# Side chains at a minibinder's interface with a VCBS repeat-containing protein

An arginine projects from a loop of the target, placing a positive charge beside a patch of aliphatic and aromatic side chains. The target is a VCBS repeat-containing protein from the Bacteroidota/Chlorobiota group, possibly a single domain of it, and its partner is a helical minibinder of 66 residues. All structures and binding outcomes described here come from computation, not measurement.

Target sequence: MRVFIFLLILLPVNGLAQELPEWARQRLKAHENIFEVNNDFNPIFYVADFDGDDIPDIAIAVKNKLRDNMSGIIFYLGNETYFLAGGANGFGNAGGDFSWVDEWKIFDKEKTYQITFKENGDIEGDEEVLLNNPAISIRQTEGSGGLIYFNGEKFIWIHQGG

Starting binder sequence: NAEEIRELIKKDPDARFLYDQFRQAVANVEAGDPEMQGGLTSEENFAEFMEQIQKLMKILEAQQQQ

The predicted pose of the binder on its target:
């Protein structure tokens, strides 16, 4: 029985054994006067190919220290660009402060739905949306939610309601 | 002043981030999608950028005096 294939060197991080990839740690450190990790999110990050270019990207839960510690998600893309959802910047029906979020995860399915509305503002129903990239799902348990999704040109909000 | 801010954007990653966020917000307004940025006009987005850059400059000054 092989027992010696382990080992993880635990790096202390405020008592949490979570470690960003080194490239992402450097990207976040370059913005340390703006952001700090938001440990209210669990886990504090997800890695995926969010923009569909076959280079790993990262979504990190953060607080914006320049704007009242408002909660958001910073995306650092492997092509060296970035995008902030929330964190004092409005983002569709998700708003600018993600402090309402208590569940977040990767959504990696080829189709989903979005809420549709009549001209008078009443809910009409929903419609199918086809996805070409993994998205980040954020929501309040048994409540409102939606997806942060790169549509090939920019990140958009897909509203799914409650 | 404007020249000081331009130099800061070139050399400081935090300042460049704030500038890039401002440029993205203005691009969304010009594309007809101001609701992605809380419905602010381009002028209002510039004012928020300037407020944030001034806060950053105070942080950087404080860091240099330590």
């Amino acid at each position: 029985m092989r027992v010696f294939i382990f080992l993880l060197i635990l790096l202390p991080v405020n008592g949490l054994a979570q470690e960003l990839p080194e490239w992402a740690r450097q990207r976040l450190k370059a913005h340390e006067n703006i952001f700090e990790v938001n440990n209210d999110f669990n886990p504090i990050f997800y890695v995926a190919d969010f923009d569909g270019d076959d280079i790993p990207d990262i979504a990190i839960a953060v607080k914006n220290k320049l704007r009242d510690n408002m909660s958001g998600i910073i995306f650092y893309l492997g092509n060296e660009t970035y995008f902030l959802a929330g964190g004092a910047n409005g983002f569709g029906n998700a708003g600018g402060d993600f402090s309402w979020v208590d569940e977040w995860k990767i959504f990696d399915k080829e189709k989903t739905y979005q809420i549709t509305f009549k001209e008078n503002g009443d809910i009409e129903g929903d419609e199918e949306v086809l996805l070409n990239n993994p998205a980040i799902s954020i929501r309040q348990t048994e409540g409102s939610g939606g997806l942060i999704y790169f549509n090939g040109e920019k990140f958009i909000w897909i509203h799914q309601g409650g | 002043n404007a020249e000081e801010i331009r130099e800061l954007i070139k050399k400081d990653p935090d300042a460049r981030f704030l500038y890039d966020q401002f440029r993205q917000a203005v691009a969304n307004v010009e594309a007809g999608d101001p609701e992605m940025q809380g419905g602010l006009t381009s002028e209002e987005n510039f004012a928020e950028f300037m407020e944030q850059i001034q806060k950053l400059m105070k942080i950087l000054e404080a860091q240099q005096q330590q």

In the starting model, binder helix 2 lays F17 and L18 against the patch around target I34. The binder loop that follows reaches target F91 and K154, while helix 3 runs past the arginine, target R67, and on to target N33. Each trial makes one or more replacements in the template, the best design so far, and is ranked against it.

## Helix 3 and the connecting loop

Trial 1 makes the replacement E48W, and the design ranks far lower. In helix 3, binder E48 forms a salt bridge with target R67, whereas tryptophan lies against target R67, M70 and A88. The added contact does not pay off, perhaps because a bulky ring suits this polar position poorly.

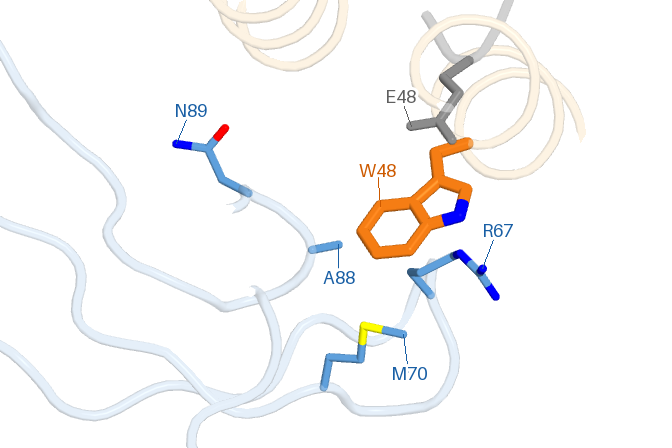
E48W beside target R67, M70, A88 and N89, with the old side chain in gray, the new one in orange and target residues in blue. Throughout, dashed lines are the polar contacts of just the one model drawn; some don't hold up in repeat predictions, and the text doesn't count them.

In trial 2, E35K leaves the ranking about the same. This binder loop position only grazes target G92 with either side chain, which may explain why it tolerates a reversal of charge. Binder K55 also comes near the similarly charged target R67, with no evident net cost. The template keeps E35.

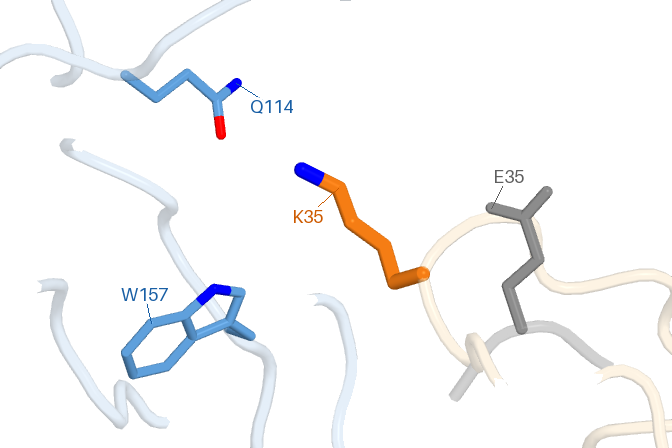
E35K with target Q114 and W157, the old binder superimposed on the new pose.

Q63V, in trial 3, is predicted to impair binding severely. Near the end of helix 3, binder Q63 makes a hydrogen bond to target N33. Valine is shorter and has no polar side-chain group, so loss of that bond is a plausible cause, although the variant cannot be placed reliably on the target.

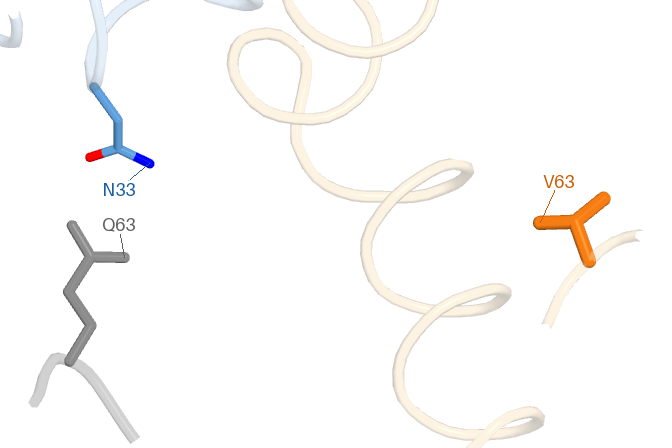
Q63V near target N33, the variant superimposed on the earlier design's pose.

Trial 4 introduces D33E, which is predicted to improve binding. Both acids form a salt bridge from the binder loop to target K154. Glutamate is longer by one methylene group and may reach the lysine with less strain. This variant becomes the template.

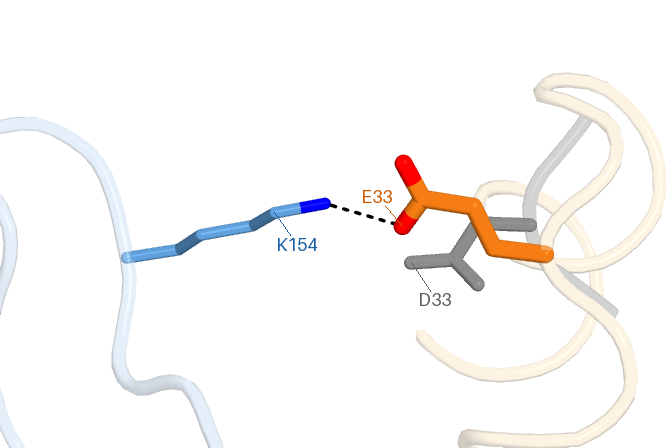
D33E beside target K154.

## Around the target's arginine and glycine-rich loops

Trial 5 combines Q37K/E48K and ranks far lower. In the template, binder Q37 skims target N89 and G90, and binder E48 pairs with target R67. The variant has no dependable bound arrangement. Lysine at position 48 could repel the arginine, but the effects of the two replacements cannot be separated.

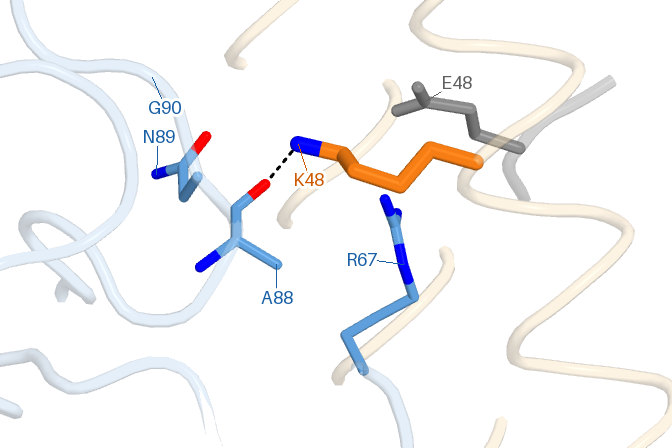
E48K with target R67, A88, N89 and G90.

With G38R, trial 6 ranks lower. Binder G38 lightly touches target G90, while the arginine finds no lasting partner, although neighboring binder Q37 now rests against G90. Glycine allows backbone angles that other residues disfavor, and the binder loop may benefit from that freedom.

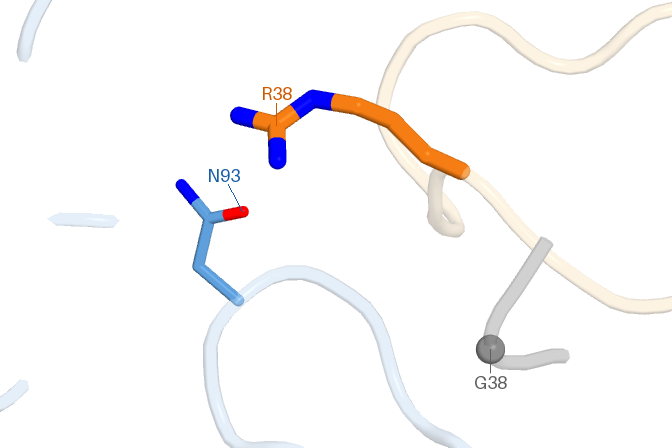
G38R near target N93, the old binder superimposed on the new pose.

Trial 7, E48R, is predicted to impair binding greatly. The new arginine lies against target R67 and donates a hydrogen bond to the backbone of target A88, but it turns a salt bridge into a meeting of positive charges. Repulsion, possibly together with bulk, appears to outweigh the new bond.

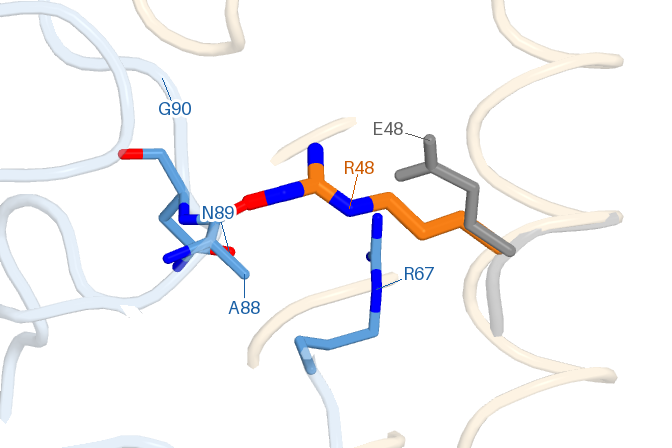
E48R with target R67, A88, N89 and G90.

In trial 8, Q52V makes little difference to predicted binding. Binder Q52, a helical turn beyond E48, rests on target R67, and valine touches both that residue and target L66. A small nonpolar side chain seems an adequate substitute here, but the template retains glutamine.

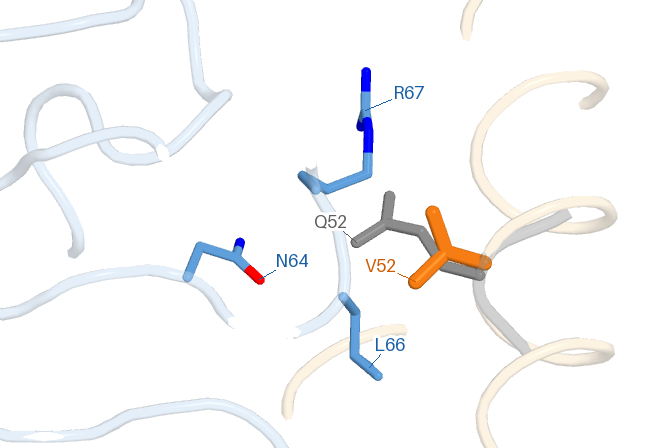
Q52V among target N64, L66 and R67.

## The hydrophobic patch and the first two helices

Trial 9 pairs P13W/Q37M, and the design ranks far lower. Binder P13 sits against target A30 at the start of helix 2, while binder Q37 only brushes target N89 and G90. The variant's placement is uncertain. Tryptophan might crowd a spot that suits compact proline, though the methionine could also contribute.

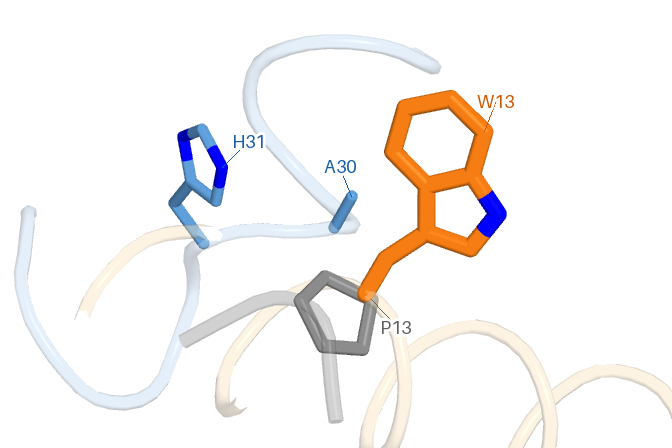
P13W near target A30 and H31, the variant superimposed on the earlier design's pose.

F17M, in trial 10, ranks about level with the template. Binder F17 nestles among target H31, I34, F35, I74, Y82 and L84. Methionine keeps these neighbors except L84, its backbone forms a hydrogen bond to target Y82, and binder I59 gains contact with target N33. A flexible hydrophobic chain can apparently stand in for the ring. F17 stays in the template.

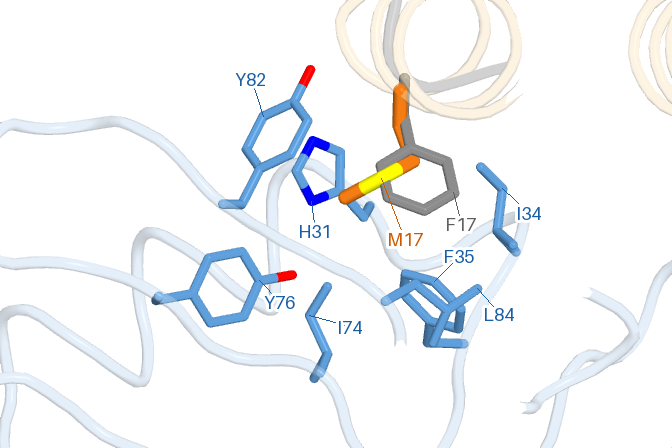
F17M among target H31, I34, F35, I74, Y76, Y82 and L84.

For R16W/L56N in trial 11, the prediction is strongly impaired binding. Binder R16 makes only glancing contact with target Y82, and binder L56, in helix 3, leans on target N33. No trustworthy complex emerges for the variant. Added bulk at position 16, lost leucine packing or asparagine's weak preference for helices could each play a part.

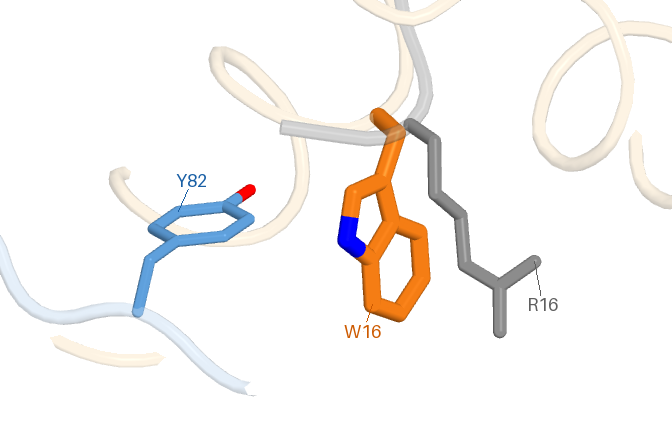
R16W beside target Y82.

Trial 12 makes the replacement A2P and ranks higher. Neither alanine nor proline at this position in binder helix 1 holds a contact with the target, so the interface does not explain the gain. Proline often fits well at the beginning of a helix, which suggests an effect on the binder's own fold. P2 joins E33 in the template.

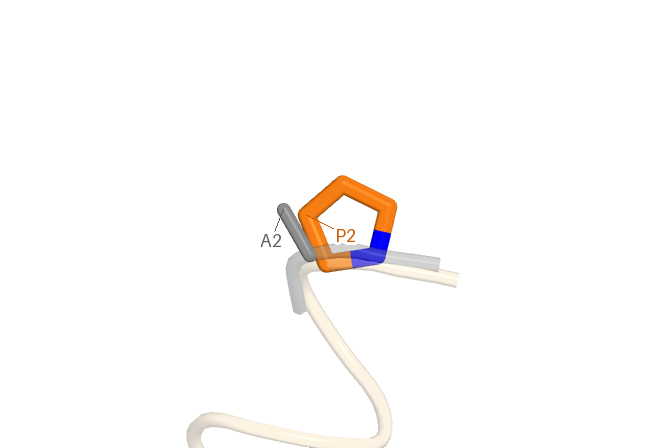
A2P in the binder, with no target residue near enough to be drawn.

In trial 13, L18A is predicted to impair binding sharply. Binder L18 spans target I34 and L66, and with alanine the binder has no well-defined position on the target. A methyl group probably cannot fill the space that leucine occupies between these nonpolar side chains.

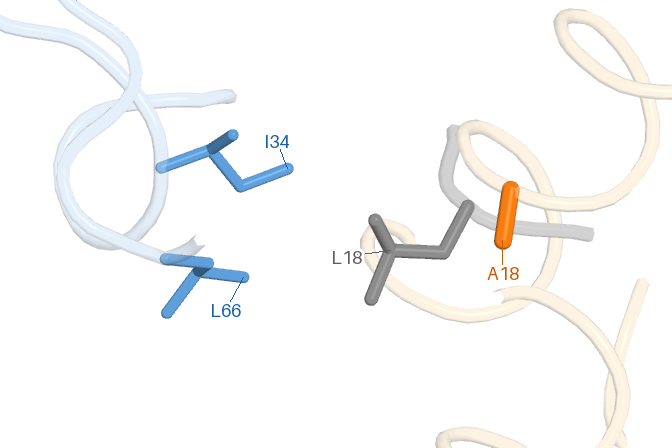
L18A with target I34 and L66.

## The polar rim

Trial 14, Q21N/E33R, ranks far lower. Binder position 21 stays at the fringe of target L84 and N89, with asparagine also grazing target Y82. Binder R33 loses the salt bridge to target K154 and finds no stable alternative. The binder shifts: its L40 meets target G90 and its E51 pairs with target R67, while its P13 leaves target A30 and its D14 no longer packs against target H31 and N33. Charge reversal is a likely contributor, but it is not tested alone.

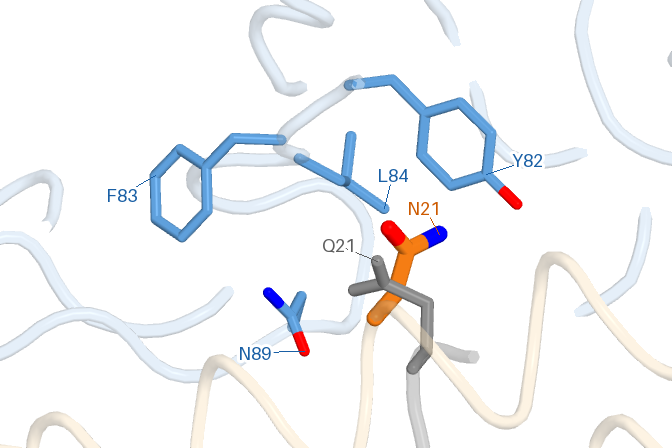
Q21N with target Y82, F83, L84 and N89.

With N28F in trial 15, the design ranks much lower. Binder N28, in helix 2, only just reaches target K154, and the variant cannot be positioned with confidence. The ring might disturb the nearby pairing of binder E33 with that lysine, but the contacts leave the cause open.

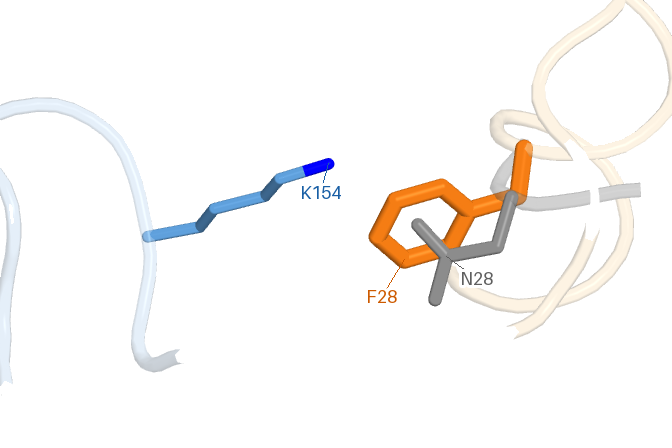
N28F beside target K154.

Trial 16 combines D14A/E48N and is predicted to improve binding. Binder D14 lies against target H31, N33 and I34 and hydrogen-bonds to N33, whereas alanine touches only I34. Binder N48 remains against target R67 without a salt bridge. Alanine may favor helix 2 and avoid the cost of partly burying a charge, while asparagine keeps position 48 compact and polar. Neither can be credited separately, and both enter the template.

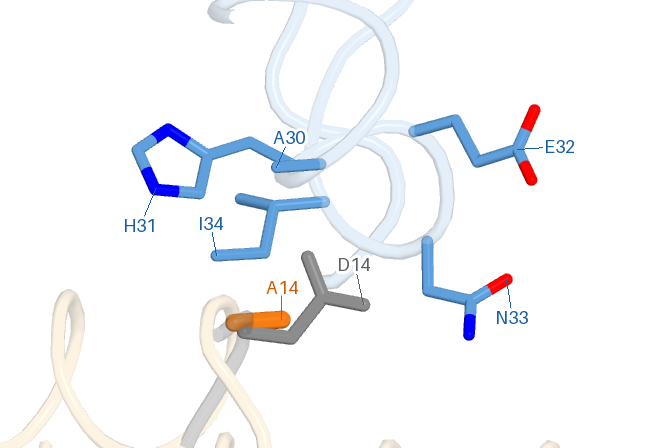
D14A with target A30, H31, E32, N33 and I34.

In trial 17, M36A/Q37N leaves predicted binding essentially unchanged. Binder M36 rests on target F91, while alanine merely skims target G90, F91 and G92. Binder position 37 goes from brushing target N89 and G90 to brushing G90 alone. The methionine's packing seems dispensable, at least in this pairing, and neither replacement is kept.

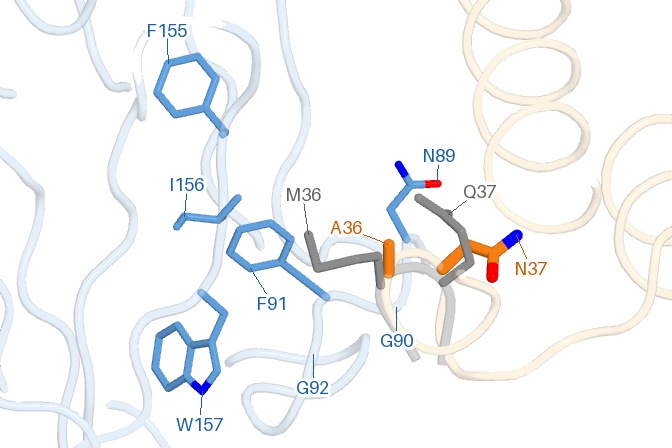
M36A/Q37N with target N89, G90, F91, G92, F155, I156 and W157.

## The whole interface

The best design is that of trial 16, which carries A2P/D14A/D33E/E48N. It ranks far higher than the starting binder, and its interface is predicted with confidence.

Final binder sequence: NPEEIRELIKKDPAARFLYDQFRQAVANVEAGEPEMQGGLTSEENFANFMEQIQKLMKILEAQQQQ

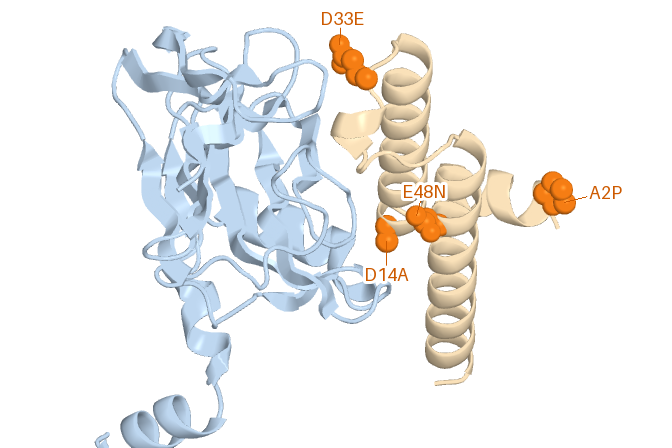
The final complex, with the target in pale blue, the binder in pale orange and side chains that differ from the start as orange spheres.

The predictions favor substantial hydrophobic side chains on binder helix 2, facing the patch around target I34: phenylalanine or methionine at position 17, and leucine over alanine at 18. Around this core they favor an acid at binder position 33, preferably glutamate, for target K154, and a hydrogen-bonding glutamine at 63 for target N33. Facing target R67, binder position 48 does best with a modest polar side chain. It need not be charged, at least when asparagine is accompanied by alanine at 14. Proline is favored at position 2, away from the interface, and binder P13 and L56 are reasonable to retain, although each is replaced only as part of a pair.

Binder positions 35 and 52, and the pair 36 and 37, show some latitude. The predictions argue against tryptophan or positive charge at 48, valine at 63, phenylalanine at 28 and arginine in place of the loop glycine at 38. Less directly, they also argue against a positive charge opposite target K154.